# Reading an antibody interface, substitution by substitution

The target is a eukaryotic protein with a ribosomal protein eL8/eL30/eS12/Gadd45 domain, and the binder is an antibody Fv.

Target sequence: MRSGKVALGLKQTVKNLRANKAKMIIIASNTPALTKSEIEYYSMLAKTPVHHFAGSNNDLGTACGKYFRVSVLAVLDAGDSDILRSTAE

Starting design: VH: EVQLVQSGAEVKKPGSSVKVSCKASGYSFRYSIFSWVRQAPGQGLEWMGEIFLILDSLYYAQKFQGRVTITADESTSTAYMELSSLRSEDTAVYYCARQPLALSVPFAYWGQGTLVTVSS VL: NFMLTQPHSVSESPGKTVTISCTRSSGDIGSTEVQWYQQRPGSAPTTVIYRNNKRPSGVPDRFSGSIDSSSNSASLTISGLKTEDEADYYCQSYDSSLKSYVFGGGTKLTVL

The two are predicted to dock like this:
């Protein structure tokens, strides 16, 4: 897991989006359409970029070093001050 | 402004290794996926692997597992691909490709390609 | 693990419409998203379609993508064909079982 902080799962992601604490959202390819639409809605309101991960929720969970599936996560701390520059483009 | 500049062409002997560099500019380096794709003369595209920096994850195509090593140096904004135990069939143009995480376009930017020729 | 099969070549006259197919050998084409790349001779590939049917900025609306679950395939359609469209085209998808990207074999489009 990277040096920053992530919040895993739908509830935590929405909570952090509404609190304007999310710097970026990562969403798995097999996330149900309704869930995907909800996340995209909150991300649009918070002006938070959304990255569509190519792999499934199993693949995203593995990429996060977890034994469980992760459909969506919020990046809370970039661990790098340059994240704002990349989202400006 | 957004660029991927790869190292120059190389001629290698069978059994040696090659390490191709890909210097990235624009966007936050850490918030990107870097992929390596090769194309043998007259052939199609072949995915070799990727590094997903923010998640600290690496994936290699099964064909190259054990021979390919993908790394990145955040301090120089450079991604690398090293291919070992080279054979003549490894002669190809090697591309780096980048998806800044803020963009929805996979493989949004490609380097110019690096020709690696393996001959005796 | 699956393969993506494309016709080796297609040709069509300027102004006409061409469709390039991309058939997935196993598993559902709709289980992951399909991208399409254009590669002109001597150049790196560029994306013309992503996430099945979306166009990057700068790609003309005469390029479109679609998915057909019944044939387990994706299609790239180019209408109003222009001579500048002559290139190699590759489809690409993701294989979750191998955690790997898969490219189709490529299709050479000739504009006569």
């Amino acid at each position: 897991m990277r040096s920053g902080k992530v919040a895993l799962g739908l509830k935590q992601t929405v909570k952090n989006l509404r609190a304007n604490k999310a710097k970026m959202i990562i969403i798995a390819s097999n996330t149900p359409a309704l869930t995907k639409s909800e996340i995209e809605y909150y991300s649009m309101l918070a002006k938070t970029p959304v990255h569509h991960f190519a792999g499934s929720n199993n693949d995203l969970g593995t990429a996060c070093g977890k034994y469980f599936r992760v459909s969506v996560l919020a990046v809370l701390d970039a661990g790098d001050s340059d994240i704002l520059r990349s989202t400006a483009e | 402004e957004v660029q991927l500049v790869q190292s120059g062409a190389e001629v290698k002997k069978p059994g040696s290794s090659v390490k191709v560099s890909c210097k990235a500019s624009g966007y936050s380096f850490r918030y990107s996926i870097f992929s390596w794709v090769r194309q043998a003369p007259g052939q199609g595209l072949e995915w070799m692997g990727e590094i997903f920096l923010i998640l600290d994850s690496l994936y290699y195509a099964q064909k190259f597992q054990g021979r390919v090593t993908i790394t990145a140096d955040e301090s120089t904004s450079t991604a690398y691909m090293e291919l070992s135990s080279l054979r003549s069939e490894d002669t190809a143009v090697y591309y780096c490709a980048r998806q800044p995480l803020a963009l929805s376009v996979p493989f949004a930017y490609w380097g110019q390609g690096t020709l690696v020729t393996v001959s005796s | 693990n699956f393969m993506l099969t494309q016709p080796h070549s297609v040709s069509e006259s300027p102004g006409k419409t061409v469709t390039i197919s991309c058939t997935r050998s196993s598993g559902d084409i709709g289980s992951t998203e399909v991208q399409w790349y254009q590669q002109r001779p001597g150049s790196a590939p560029t994306t013309v379609i992503y996430r099945n049917n979306k166009r990057p900025s700068g790609v003309p609306d005469r390029f479109s993508g679609s998915i057909d679950s019944s044939s387990n395939s994706a299609s790239l359609t180019i209408s109003g064909l222009k001579t500048e469209d002559e290139a190699d085209y590759y489809c690409q998808s993701y294989d979750s079982s191998l955690k790997s990207y898969v490219f189709g074999g490529g299709t050479k489009l000739t504009v006569l």

The site has a largely hydrophobic side, where the heavy chain meets target Met24, Ile26, His51, Phe53 and Val75. The light chain covers target His52, Ala54 and Gly55 and reaches Asp59, an acidic residue on a helix.

Numbering runs sequentially along each chain, and antibody residues are labelled heavy or light. Structures and outcomes alike are computed, so read every effect on binding as a prediction. Each step makes one substitution in the baseline, the best design so far.

## Step 1: serine in place of light Asp28

Light Asp28, in CDR-L1, has no stable contact with the target. With serine, predicted binding is essentially unchanged, and the baseline stays. Serine finds no partner either, which probably explains why the charge is dispensable. Elsewhere, heavy Tyr31 loses its packing against target Ala78 at no evident cost.

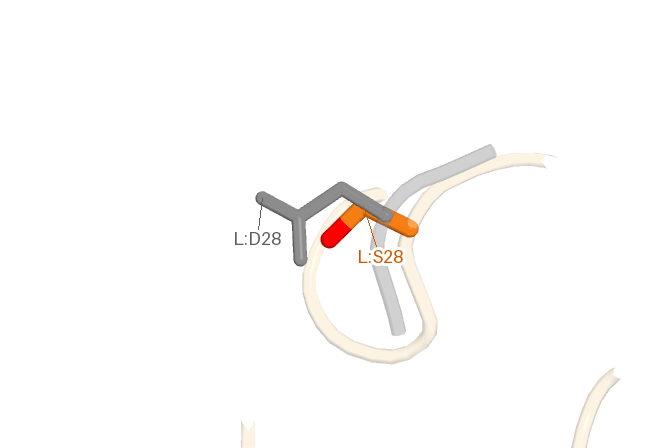
Serine (orange) in place of light Asp28 (gray), with no target residue (blue in close-ups) near enough to be drawn. Throughout, dashed lines are the polar contacts of just the one model drawn; the discussion ignores those that don't recur across predictions.

## Step 2: isoleucine in place of heavy Ser104

Heavy Ser104, in CDR-H3, grazes target Val50 and His52. Isoleucine brings a predicted loss, so serine remains. The variant cannot be placed reliably on the target. A bulky, branched side chain may fit poorly beside this strand, and it lacks serine's hydrogen-bonding hydroxyl.

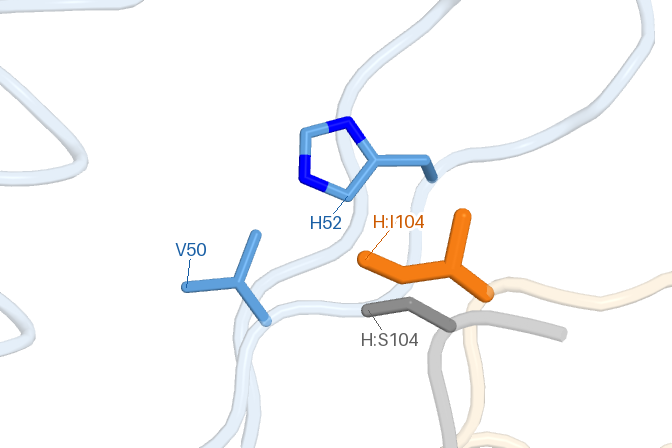
Isoleucine in place of heavy Ser104, with target Val50 and His52.

## Step 3: leucine in place of heavy Ile54

In CDR-H2, heavy Ile54 makes marginal contact with target Arg2 and Ile26. The leucine variant is a far poorer predicted binder and is dropped. Its binding geometry is uncertain. Because the two side chains share size and hydrophobicity, the likely issue is shape: isoleucine branches next to the backbone, leucine one carbon farther out.

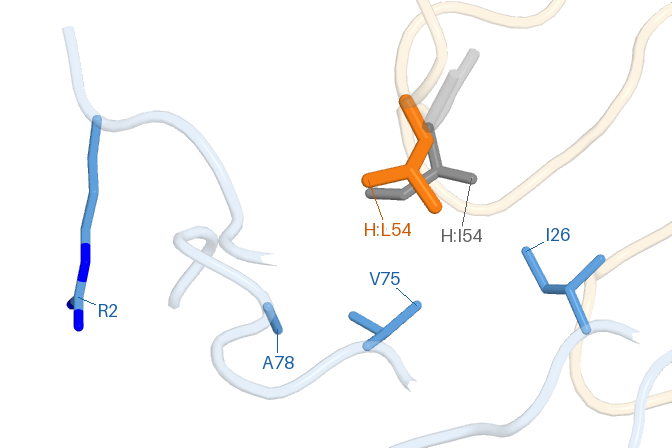
Leucine in place of heavy Ile54, with target Arg2, Ile26, Val75 and Ala78.

## Step 4: aspartate in place of light Arg51

Light Arg51, in CDR-L2, rests against target His52. With aspartate the modelled interface deteriorates, and the baseline stands. No dependable arrangement of the complex emerges. Reversing the charge may be unfavorable near target Glu40, although target Lys36 is also nearby, so this reading is tentative.

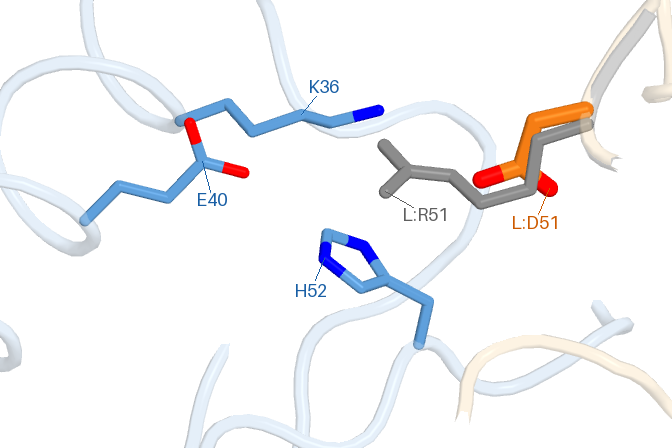
Aspartate in place of light Arg51, overlaid on the baseline pose, with target Lys36, Glu40 and His52.

## Step 5: asparagine in place of heavy Leu101

Heavy Leu101, in CDR-H3, sits against target Met24 and His51. The predicted loss is large, and leucine stays. The variant has no trustworthy placement from which to read contacts. A polar amide is probably a poor partner for methionine, since burying it sacrifices hydrogen bonds to water.

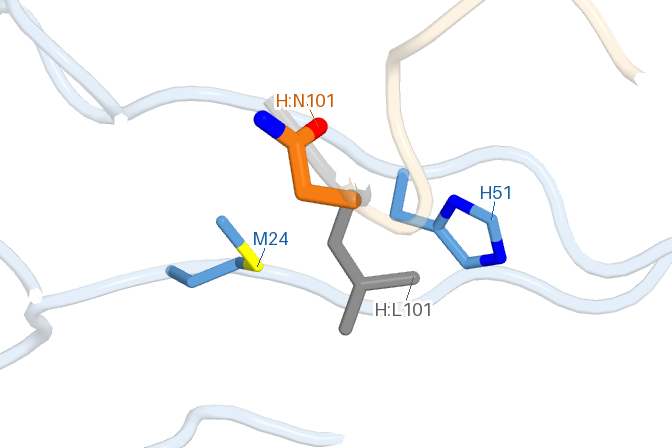
Asparagine in place of heavy Leu101, overlaid on the baseline pose, with target Met24 and His51.

## Step 6: aspartate in place of light Tyr94

Light Tyr94, in CDR-L3, lies across target Ala54 and Gly55. Aspartate makes a much poorer predicted binder and is set aside. How it would sit is unresolved. Small residues leave a loop's backbone accessible to a flat ring, and aspartate probably forfeits that packing while bringing negative charge toward target Asp59.

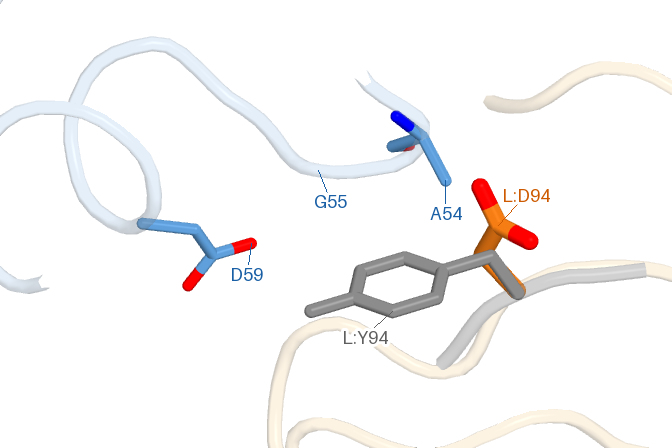
Aspartate in place of light Tyr94, overlaid on the baseline pose, with target Ala54, Gly55 and Asp59.

## Step 7: arginine in place of light Ser96

Light Ser96, also in CDR-L3, forms a hydrogen bond with target Asp59. The result is a predicted loss, so serine is retained. The variant's orientation on the target is unclear. Arginine could in principle pair with aspartate, but it may be too long for a gap that serine already spans.

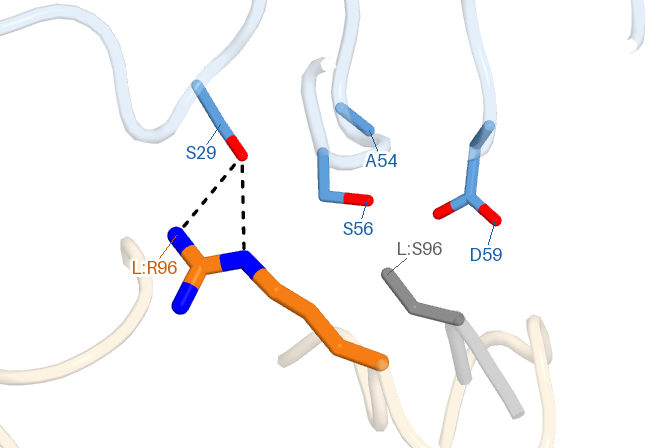
Arginine in place of light Ser96, with target Ser29, Ala54, Ser56 and Asp59.

## Step 8: tryptophan in place of heavy Tyr59

Heavy Tyr59, in CDR-H2, skims target Asp59, Thr62 and Ala63 along the helix. The modelled interface improves, and tryptophan enters the baseline.

The antibody shifts on the target. The new ring makes glancing contact with target Phe53, Asp59 and Ala63, while light Ser96 loses its hydrogen bond to target Asp59. A larger ring may better fill the space between the helix and target Phe53, though these faint contacts do not fully explain the gain.

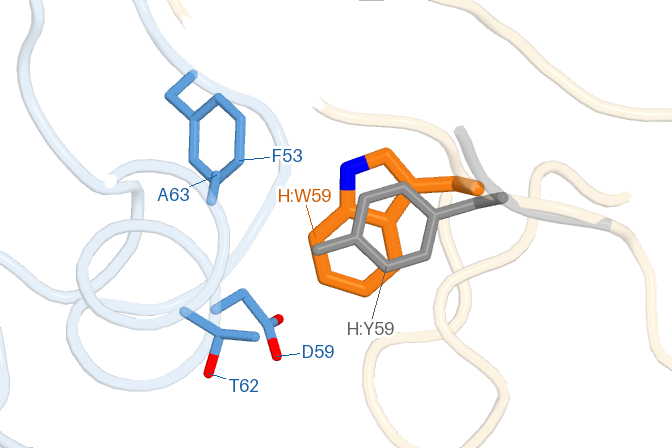
Tryptophan in place of heavy Tyr59, with target Phe53, Asp59, Thr62 and Ala63.

## Step 9: aspartate in place of heavy Phe52

Heavy Phe52, in CDR-H2, nestles against target Ile26, His51 and Phe53. Aspartate causes a large predicted loss and is not carried forward. The model settles on no reliable complex. The likely penalty is twofold: a broad aromatic surface disappears, and a charge that favors water faces a mostly nonpolar patch.

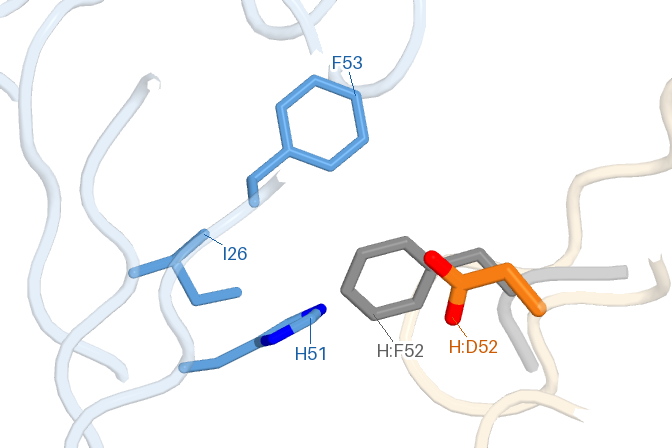
Aspartate in place of heavy Phe52, with target Ile26, His51 and Phe53.

## Step 10: lysine in place of light Arg51

Light Arg51 still leans on target His52. Lysine yields a predicted gain and joins heavy Trp59 in the baseline.

Lysine has no persistent target contact, so direct contacts do not explain the result. Taken with the aspartate variant, it suggests that positive charge suits this position and that arginine's packing against the histidine is unnecessary.

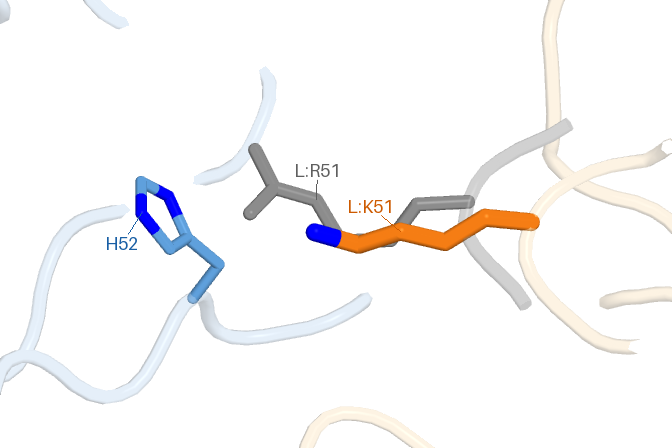
Lysine in place of light Arg51, with target His52.

## Step 11: glutamate in place of heavy Gln99

Heavy Gln99, in CDR-H3, just reaches target His51. The glutamate variant is a better predicted binder and becomes the baseline.

Its own contact with target His51 remains slight, but others appear. Heavy Ser104 now packs against target His52 and hydrogen-bonds to its backbone, and light Tyr94 gains packing against target Asp59. Glutamate adds charge with little change in shape, so it may act indirectly, by settling the neighboring loops.

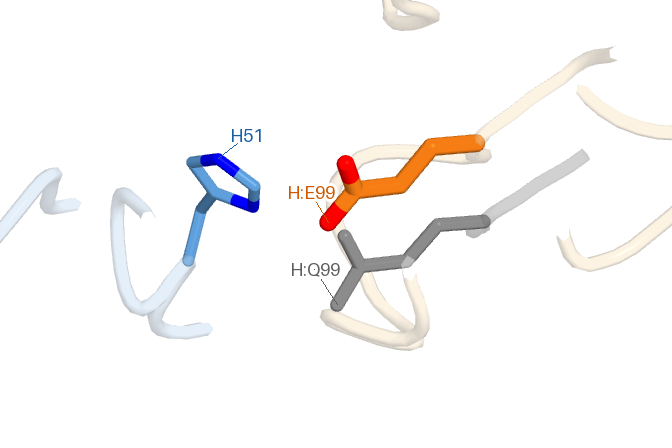
Glutamate in place of heavy Gln99, with target His51.

## Step 12: isoleucine in place of heavy Leu101

In this baseline, heavy Leu101 contacts target Met24 and His51 and makes a backbone hydrogen bond to the latter. The modelled interface deteriorates sharply, so leucine is kept. Isoleucine preserves all these contacts, which leaves the loss unexplained by them. Since asparagine also fares badly, the position seems to need leucine's particular shape as well as its hydrophobicity.

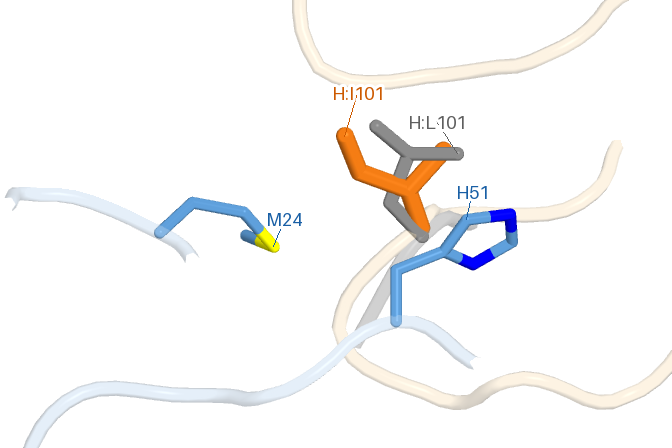
Isoleucine in place of heavy Leu101, with target Met24 and His51.

## Step 13: phenylalanine in place of light Tyr101

Light Tyr101, in CDR-L3, presses against target Ala54. Predicted binding holds about level, and the baseline keeps tyrosine. Phenylalanine makes the same contact, suggesting that the ring does the packing and the hydroxyl adds little.

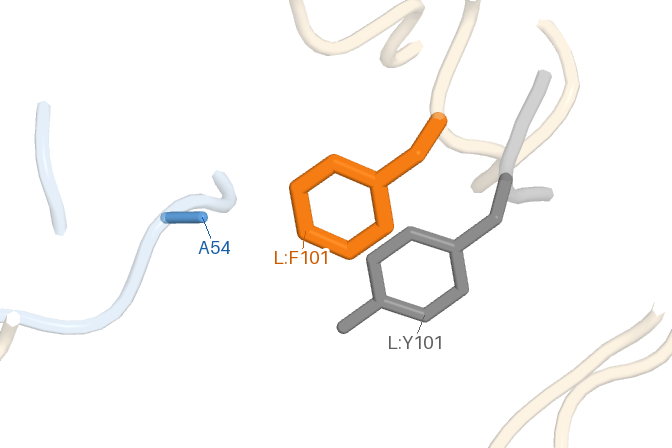
Phenylalanine in place of light Tyr101, with target Ala54.

## Step 14: lysine in place of heavy Arg30

Heavy Arg30, in CDR-H1, hydrogen-bonds to the backbone of target Ala78. There is no clear predicted gain or loss, and arginine stays. Lysine packs against that alanine without the hydrogen bond. Either long, positive side chain apparently suits this target loop.

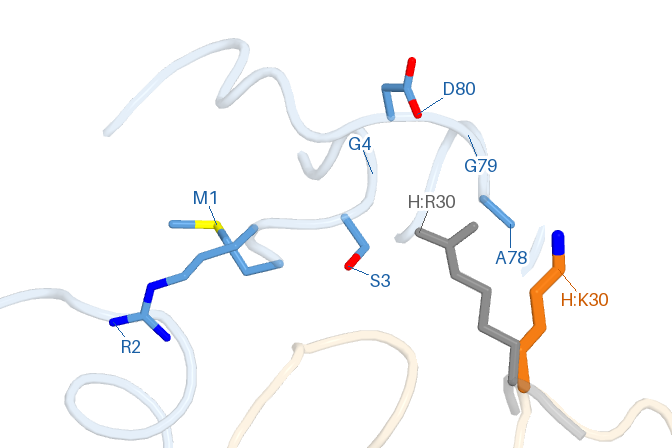
Lysine in place of heavy Arg30, with target Met1 to Gly4 and Ala78 to Asp80.

## Step 15: leucine in place of heavy Tyr27

Heavy Tyr27, in CDR-H1, touches target Ser86 in the starting design but has no lasting contact in the current baseline. The leucine variant is a comparable predicted binder and is not adopted. Leucine also fails to engage the target, so the position probably contributes little directly.

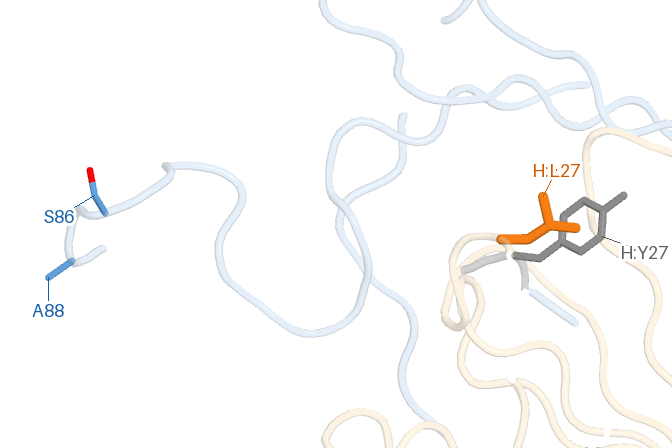
Leucine in place of heavy Tyr27, with target Ser86 and Ala88.

## Step 16: asparagine in place of heavy Ser57

Heavy Ser57, in CDR-H2, abuts target Ala63. The modelled interface fares about the same, leaving the baseline unchanged. Asparagine keeps that contact, although heavy Leu55 loses its packing against target Cys64. There seems to be room for a slightly larger polar group, but no benefit from it.

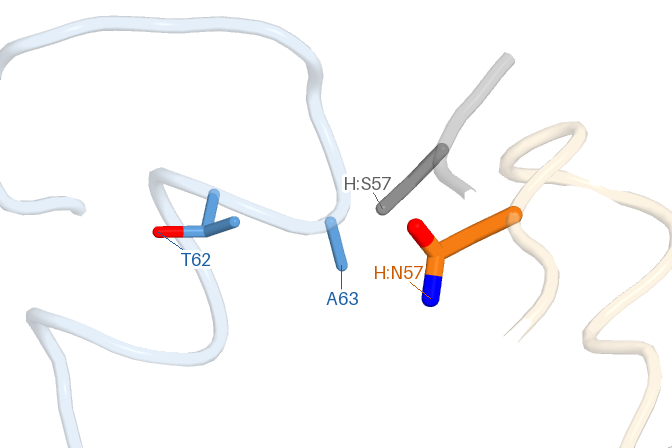
Asparagine in place of heavy Ser57, with target Thr62 and Ala63.

## Step 17: tyrosine in place of heavy Ile54

Heavy Ile54 now packs against target Val75. A large predicted loss follows the substitution, and isoleucine remains. The variant cannot be positioned with confidence. Tyrosine may crowd this surface, and because leucine is also costly, isoleucine's compact, early-branching shape is probably what matters.

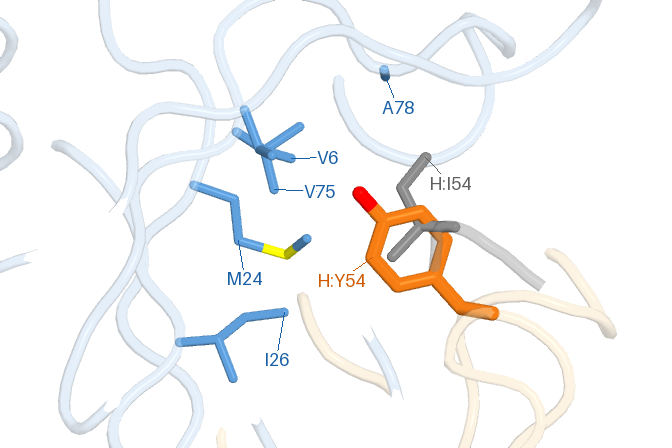
Tyrosine in place of heavy Ile54, with target Val6, Met24, Ile26, Val75 and Ala78.

## The resulting design

The best design is the baseline from step 11, a far better predicted binder than the start. It carries tryptophan in place of heavy Tyr59, glutamate in place of heavy Gln99 and lysine in place of light Arg51.

Final design: VH: EVQLVQSGAEVKKPGSSVKVSCKASGYSFRYSIFSWVRQAPGQGLEWMGEIFLILDSLWYAQKFQGRVTITADESTSTAYMELSSLRSEDTAVYYCAREPLALSVPFAYWGQGTLVTVSS VL: NFMLTQPHSVSESPGKTVTISCTRSSGDIGSTEVQWYQQRPGSAPTTVIYKNNKRPSGVPDRFSGSIDSSSNSASLTISGLKTEDEADYYCQSYDSSLKSYVFGGGTKLTVL

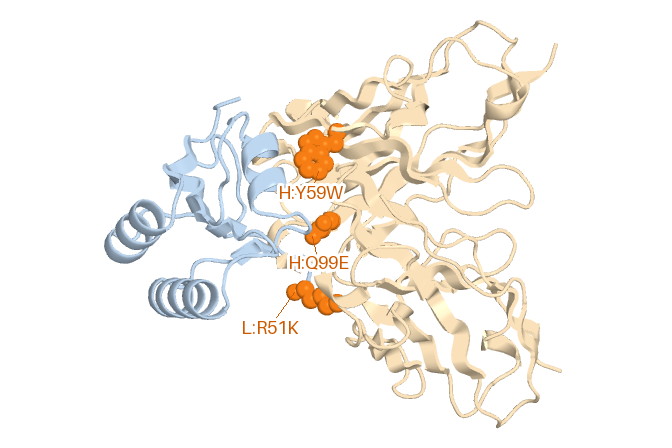
The final complex, with the target pale blue, the antibody pale orange and the side chains that differ from the start as orange spheres.

## What this target wants from a binder

On the hydrophobic side, the predictions favor closely fitted nonpolar side chains: heavy Phe52 against target Ile26, His51 and Phe53, heavy Ile54 against target Val75, and heavy Leu101 against target Met24 and His51. Heavy Tyr31 and Leu55 extend this packing, though neither is varied here. Beside target His52, small, hydrogen-bonding heavy Ser104 is preferred to isoleucine.

Over target Ala54 and Gly55, the predictions favor aromatic rings: light Tyr94, supported by tyrosine or phenylalanine at light position 101. In the final model, target Asp59 receives hydrogen bonds from light Tyr94 and, once again, light Ser96, along with a salt bridge from light Lys99 and packing from heavy Trp59. Heavy Glu99 and light Lys51 are favored despite little direct contact.

The predictions argue against aspartate in place of the contacting rings or at light position 51, and against bulky replacements for heavy Ser104 or light Ser96. At heavy positions 54 and 101, even exchanging leucine and isoleucine carries a large predicted cost.